The site on TsaE, a bacterial protein involved in tRNA threonylcarbamoyladenosine biosynthesis, posed a mixed chemical problem. Glutamates, which are costly to strip of water, lay beside leucines and a tyrosine, which favor burial. All structures and effects on binding here were computed, not measured.

Target sequence: MTSLNFTLKNIHQAAQFVLKHAQSNILCFHGQMGAGKTTLIKAIIAQLTGDGAQANSPTFGLVNEYTNENGETLAYHFDLYRIEDEAEALDMGIEEYLYGDKTVFLEWPEKISGLLPDASHYQIDIIDQNERKIGLK

Starting binder: SKVEYALSRVERAIRIVREAYAPVARKARNGELTREELLHRVEILKLLVEKLVRRIEEFEEAVKQ

Modelled complex:
């Protein structure tokens, strides 16, 4: 299975699809604005922790750190929409996260194509108002 | 300590440079990158090495204090 249609009601199935096909701790999400990238990422985090994850912003709103109930870092989520070039990403130290040992969720990963190690790439397409498709890219 | 902290930062920068270099070298040898793509990747590697040099300088200063 290389793609899956989903809605908000069964978004956990899309989250399972992502985790099942992941080959890296770096998970990249492609899709137009409003496709549901952030919503799906939050659903994946919920599956990793149940309902205990807390979001924190360790740097200037570009990254969210998610911790478990013990305060241990579970994952990082970067939305790179507003990054202009790779030098800006390096100034914030993104390489420390990419080569670290935690899960990293990236929106707009094409902004840092020269910095990316091997990663798992997913495409989210809008089918209609309520339905999306997640696939391997 | 300041010395141990500075050393750990050097060690991480070395690891990052090594891990970034390996796939670039492989792809260059295999002809998997265009000339422009390869030059872009080389520029990134240079920036990572510059950060490593900065951390070595910080380690040197920590040792002197």
């Amino acid at each position: 299975m290389t793609s899956l249609n989903f809605t908000l009601k069964n978004i956990h199935q899309a989250a399972q699809f992502v985790l099942k096909h992941a080959q890296s701790n770096i998970l990249c999400f492609h899709g137009q604005m409003g496709a549901g990238k952030t919503t799906l990422i939050k659903a994946i985090i919920a599956q990793l922790t149940g309902d205990g994850a807390q979001a924190n912003s360790p740097t200037f709103g570009l990254v969210n750190e998610y911790t478990n109930e013990n305060g241990e870092t579970l994952a990082y989520h970067f939305d790179l929409y507003r990054i202009e070039d790779e030098a800006e990403a390096l100034d914030m130290g993104i390489e420390e996260y990419l080569y670290g040992d935690k899960t990293v969720f990236l929106e707009w990963p094409e902004k840092i194509s020269g910095l990316l190690p091997d990663a798992s790439h997913y495409q989210i397409d809008i089918i209609d108002q309520n339905e999306r498709k997640i696939g391997l890219k | 300590s300041k010395v141990e902290y500075a050393l750990s930062r050097v060690e991480r920068a070395i690891r990052i440079v090594r891990e970034a270099y390996a796939p670039v070298a492989r792809k260059a040898r295999n002809g998997e990158l265009t000339r422009e793509e390869l030059l872009h990747r080389v520029e990134i590697l240079k920036l990572l090495v510059e950060k490593l040099v900065r951390r070595i300088e910080e380690f040197e200063e920590a040792v002197k204090q």

The binder faced the site with two helices. Each variant was made from the template, meaning the best design so far, and compared with it. Mutations always refer to the binder.

## Variant 1

If tested, arginine 41 to leucine, leucine 47 to methionine and lysine 51 to asparagine should together come out far behind the template. In the template's second helix, Arg41 had grazed target Ser113, Gly114 and Leu116, and Leu47 had rested on target Leu90. Lys51 had paired with target Glu95 and hydrogen-bonded to the Leu90 backbone. The variant could not be placed reliably, and no single mutation could be blamed.

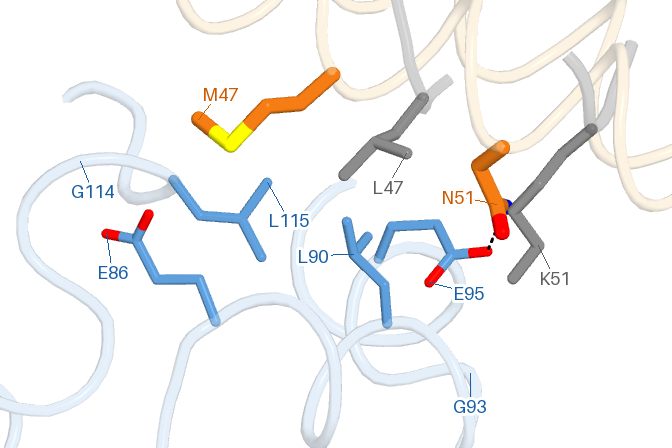
Lysine 51 to asparagine and leucine 47 to methionine near target Leu90 and Glu95, with old side chains gray, new ones orange and target residues blue. These views use one predicted model apiece and draw its polar contacts as dashes; some don't hold up in repeat predictions, and the text doesn't count them.

## Variant 2

With arginine 12 to isoleucine and leucine 48 to glutamine, the interface was predicted to bind far worse. Arg12, on the first helix, had formed a salt bridge with target Glu96, while Leu48 had leaned on target Glu95. No dependable complex emerged. Losing the charge, making a packing residue polar, or both could have been responsible.

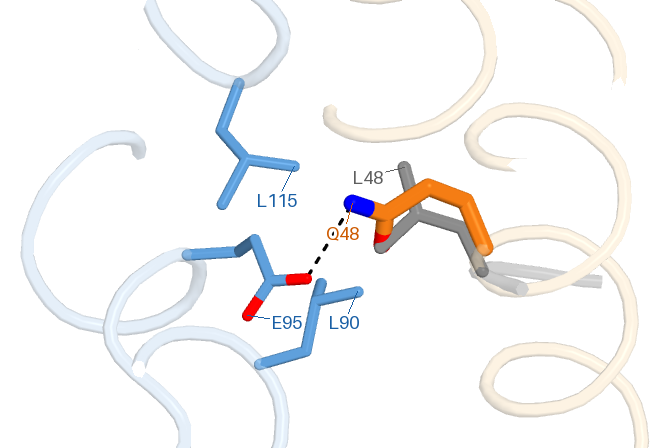
Leucine 48 to glutamine beside target Leu90, Glu95 and Leu115.

## Variant 3

Arginine 12 to leucine, arginine 41 to phenylalanine and leucine 47 to tryptophan made for a much worse predicted binder. The charge that met target Glu96 was gone again, and bulky rings replaced side chains touching target Gly114 and Leu90. Removing two arginines may have hurt on this acidic surface, but the binding arrangement was too uncertain to tell.

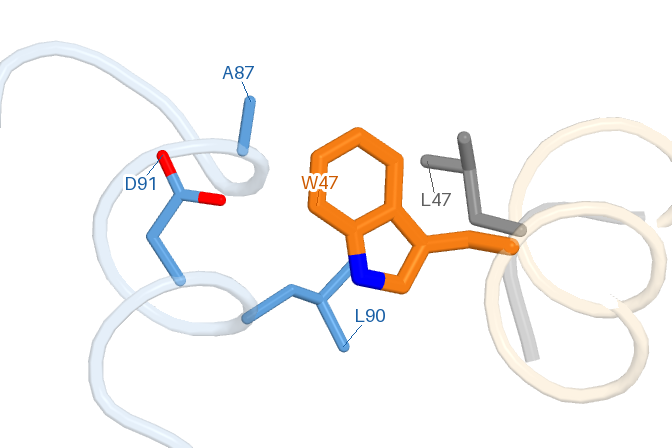
Leucine 47 to tryptophan beside target Ala87, Leu90 and Asp91.

## Variant 4

Isoleucine 16 to leucine produced far looser predicted binding. Ile16, on the first helix, had nestled against target Glu95, Glu96 and Tyr99, whereas the leucine variant found no convincing placement. The two side chains are isomers that branch at different carbons, so shape apparently mattered here beyond hydrophobicity.

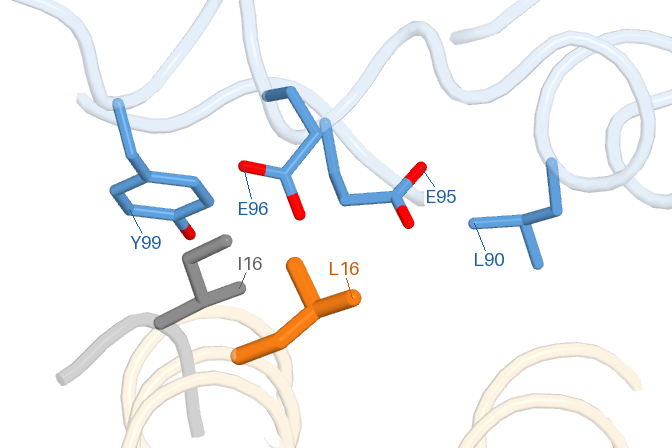
Isoleucine 16 to leucine among target Leu90, Glu95, Glu96 and Tyr99.

## Variant 5

With glutamate 19 to serine, engagement with the target likely faded. Glu19 had lain against target Tyr99, and without it the complex was poorly defined. A glutamate's methylene groups can cover part of a ring, and serine was probably too short to do so.

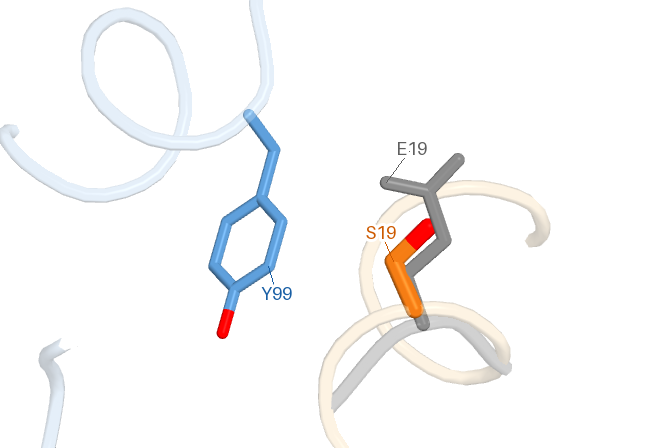
Glutamate 19 to serine beside target Tyr99.

## Variant 6

Glutamate 19 to glutamine, leucine 48 to phenylalanine and lysine 51 to arginine yielded a binder expected to grip less firmly. The original residues had touched target Tyr99, Glu95 and Leu90. Two larger side chains one helical turn apart may have crowded Glu95, although no trustworthy structure was available to show it.

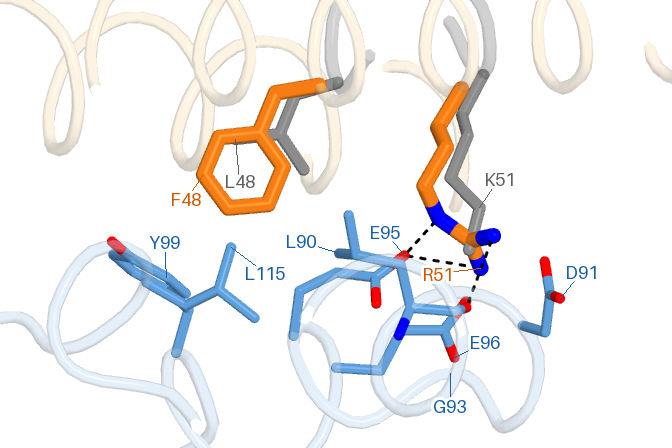
Lysine 51 to arginine and leucine 48 to phenylalanine near target Leu90, Glu95 and Leu115.

## Variant 7

If tested, isoleucine 44 to alanine should come out ahead, and it became the template. Ile44, on the second helix, had touched target Glu86, Gly114 and Leu115, and alanine kept the latter two. Binder His40 gained packing with target Glu86 and Ser113, and binder Leu48 reached target Leu115, perhaps because the helix could settle differently. Yet binder Arg12 and Arg55 lost their salt bridges to target Glu96, so the contacts explained the gain only partly.

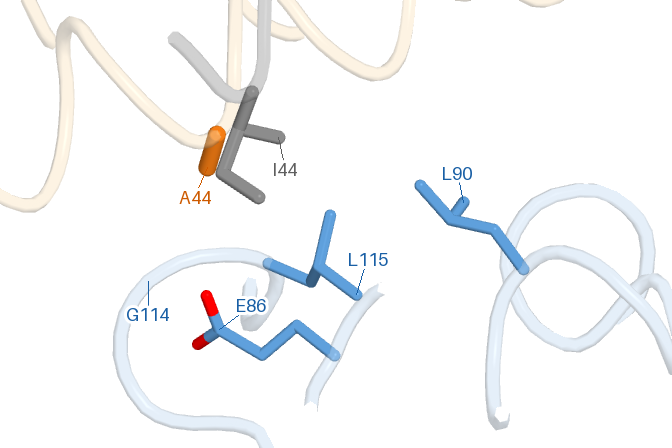
Isoleucine 44 to alanine near target Glu86, Gly114 and Leu115.

## Variant 8

With proline 23 to methionine and alanine 44 to isoleucine, the interface was predicted to bind better, and both were carried forward. Pro23, on the first helix, had made no lasting contact, but methionine reached target Leu116 and Pro117. Ile44 recovered target Glu86, and both salt bridges to target Glu96 returned.

Because position 44 had reverted, Met23 alone separated this variant from the start, and it therefore accounted for the advance over that design. It probably helped by covering a nonpolar piece of target loop, and perhaps by sparing the helix a proline.

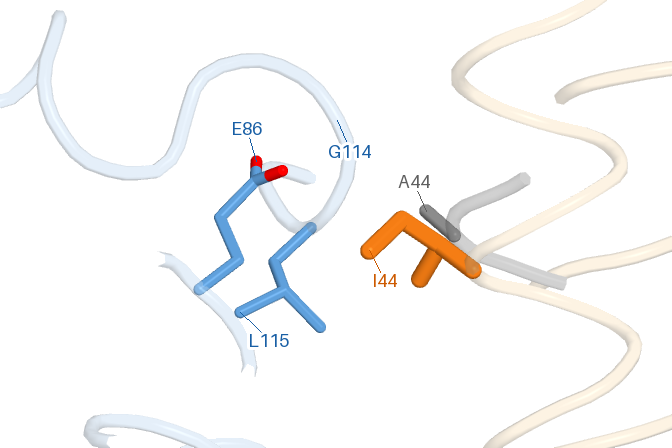
Alanine 44 to isoleucine against target Glu86, Gly114 and Leu115.

## Variant 9

Alanine 13 to lysine, alanine 20 to tyrosine and arginine 55 to leucine made for a better predicted binder, which became the template. Ala13 had made no stable contact, whereas Lys13 formed salt bridges with target Glu95 and Glu96. Ala20 had only brushed target Tyr99, but Tyr20 packed against both Tyr99 and Leu115 and hydrogen-bonded to the target backbone at Gly114. Leu55 gave up the arginine's bridge to Glu96 and offered no replacement.

Tyrosine plausibly suited its spot by combining a ring for packing with a polar tip, while lysine matched the acidic pair. Their contributions could not be separated.

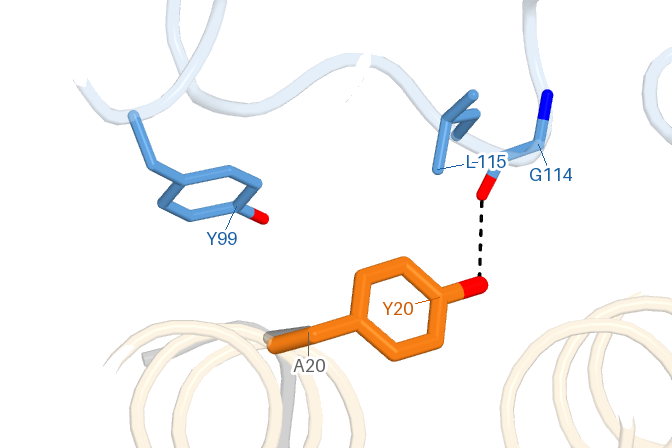
Alanine 20 to tyrosine near target Tyr99, Gly114 and Leu115.

## Variant 10

Isoleucine 16 to asparagine produced much looser predicted binding. Asn16 still touched target Glu95 but no longer Glu96 or Tyr99. Binder Arg12 also let go of Glu96, and binder Arg15 lost its hydrogen bond to the Tyr99 backbone. Isoleucine's fit seemed to hold the neighboring polar contacts in place.

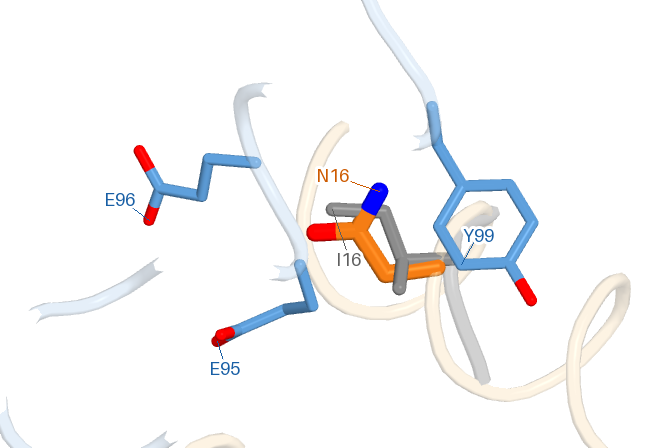
Isoleucine 16 to asparagine beside target Glu95, Glu96 and Tyr99.

## Variant 11

With valine 17 to isoleucine and arginine 18 to glutamate, engagement likely remained steady, and the template was retained. Neither first-helix position contacted the target consistently, before or after, which probably explained why even a charge reversal was tolerated. Binder Arg15 lost its hydrogen bond to target Tyr99 at no evident cost.

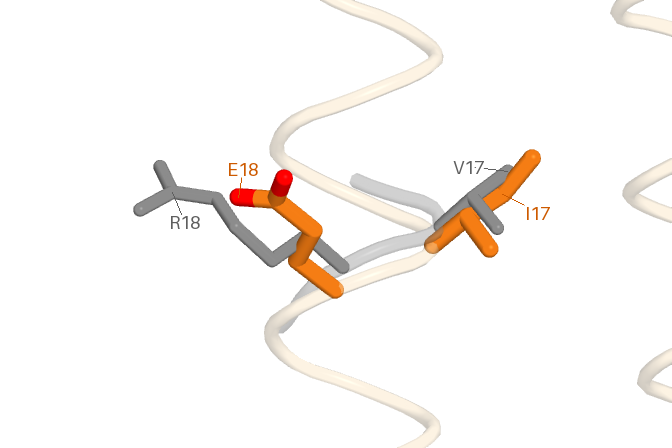
Valine 17 to isoleucine and arginine 18 to glutamate, with no target residue close enough to draw.

## Variant 12

Arginine 12 to histidine and lysine 51 to methionine yielded a binder modelled to grip less firmly. His12 kept a hydrogen bond to target Glu96, but arginine's salt bridge and backbone bond were gone. Met51 packed on target Leu90, abandoning lysine's hydrogen bond there and its pairing with target Glu95. Less positive charge facing the glutamates was a plausible cause, though either mutation might have dominated.

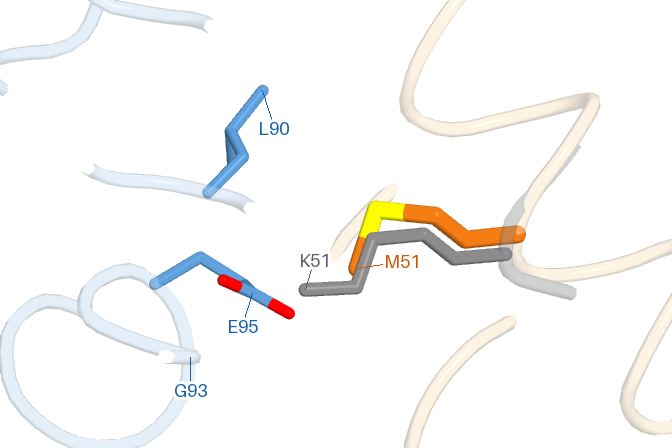
Lysine 51 to methionine near target Leu90, Gly93 and Glu95.

## Variant 13

If tested, valine 53 to isoleucine should come out about level with the template, which stayed in place. Neither side chain at this second-helix position engaged the target, so the extra carbon presumably had little to act on.

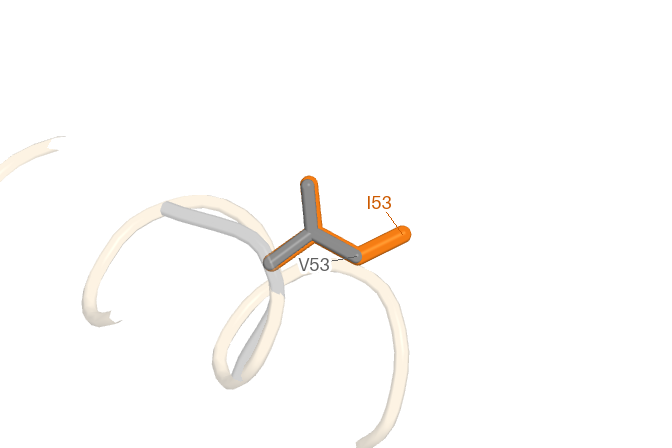
Valine 53 to isoleucine, with no target residue near enough to draw.

## Variant 14

With histidine 40 to lysine, the interface was predicted to bind much as before, and the mutation was not kept. His40, on the second helix, had hydrogen-bonded to target Glu86 and lain against it. Lysine substituted a salt bridge, apparently an even trade.

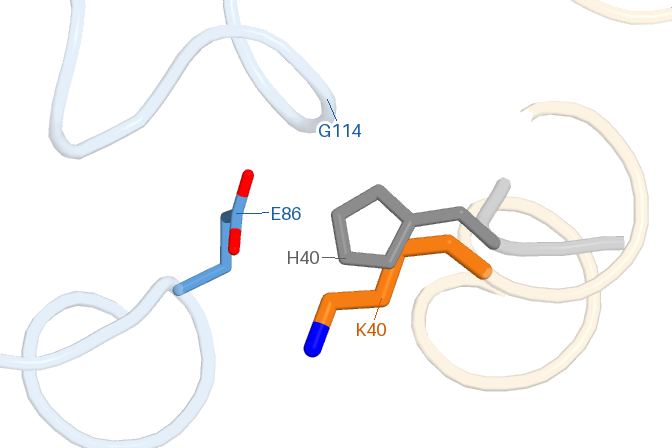
Histidine 40 to lysine near target Glu86 and Gly114.

## Variant 15

Lysine 51 to leucine made for an essentially unchanged predicted binder, and lysine was retained. Leucine lost the salt bridge to target Glu95 and the hydrogen bond to the Leu90 backbone, but packed against Leu90 instead. Nonpolar contact may have compensated. This suggested that His12 had caused the drop in variant 12, although methionine need not behave like leucine.

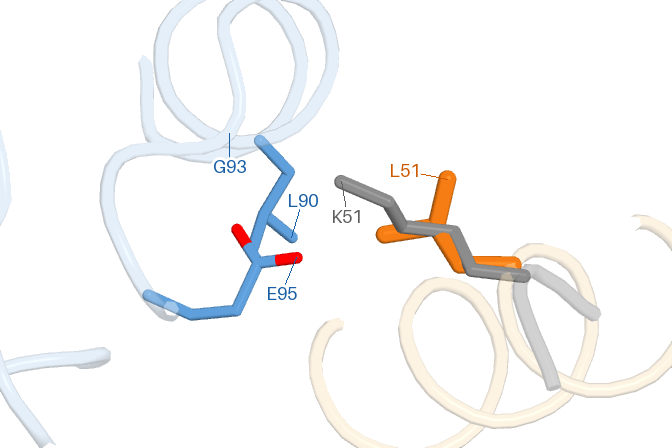
Lysine 51 to leucine near target Leu90, Gly93 and Glu95.

## Variant 16

Isoleucine 16 to alanine produced far looser predicted binding. Of its three target partners, the position kept only Glu95, and binder Arg12, Leu47 and Lys51 each lost a contact too. With leucine, asparagine and alanine all faring badly, the site appeared to need isoleucine's particular shape and bulk.

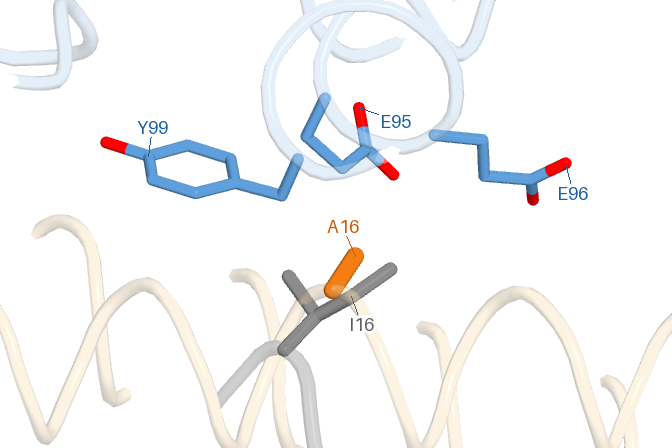
Isoleucine 16 to alanine beside target Glu95, Glu96 and Tyr99.

## Variant 17

With lysine 13 to glutamate and arginine 41 to threonine, engagement likely weakened. Glu13 put a negative charge beside target Glu95 and Glu96, where lysine had bridged both, and Thr41 lost arginine's contact with target Gly114. New salt bridges, from binder Lys27 to target Asp118 and binder Lys51 to target Glu96, did not make up the difference. Repulsion was the likeliest explanation, but it was not tested alone.

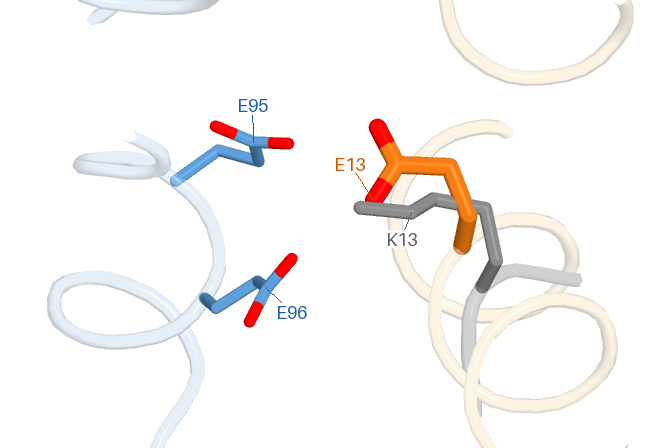
Lysine 13 to glutamate facing target Glu95 and Glu96.

## What the site wanted

The best design was variant 9, which carried Lys13, Tyr20, Met23 and Leu55. It was predicted to bind far better than the start, with a confidently modelled interface.

Final binder: SKVEYALSRVERKIRIVREYYAMVARKARNGELTREELLHRVEILKLLVEKLVRLIEEFEEAVKQ

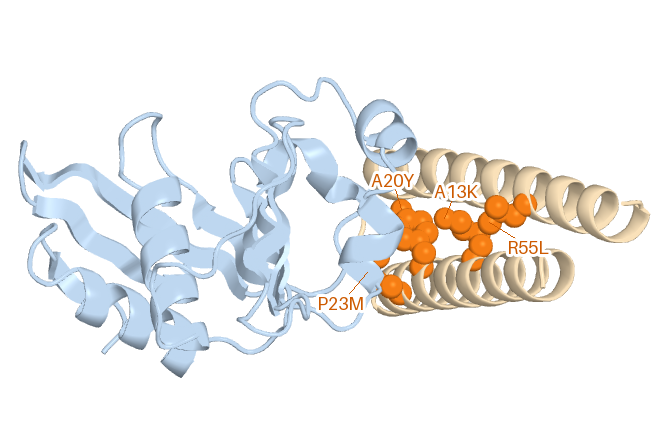
The whole final complex, with the target pale blue, the binder pale orange and side chains that differ from the start as orange spheres.

On the binder's first helix, the predictions favored isoleucine at 16, set against target Glu95, Glu96 and Tyr99, with positive side chains at 12 and 13 meeting those glutamates. They favored a long side chain at 19 and, as part of a combined change, tyrosine at 20 to cover target Tyr99 and Leu115. Methionine was preferred to proline at 23, although its loop contacts did not persist in the final model.

On the second helix, binder Ile44, Leu47 and Leu48 supplied packing around target Leu90, Gly114 and Leu115, though alanine also served at 44. Position 40 accepted histidine or lysine opposite target Glu86, and position 51 accepted lysine or leucine. The predictions argued most clearly against replacing Ile16 or shortening Glu19 and, from combined mutations only, against removing Arg12, altering Leu47 or Leu48, or placing an acid opposite the target's glutamate pair.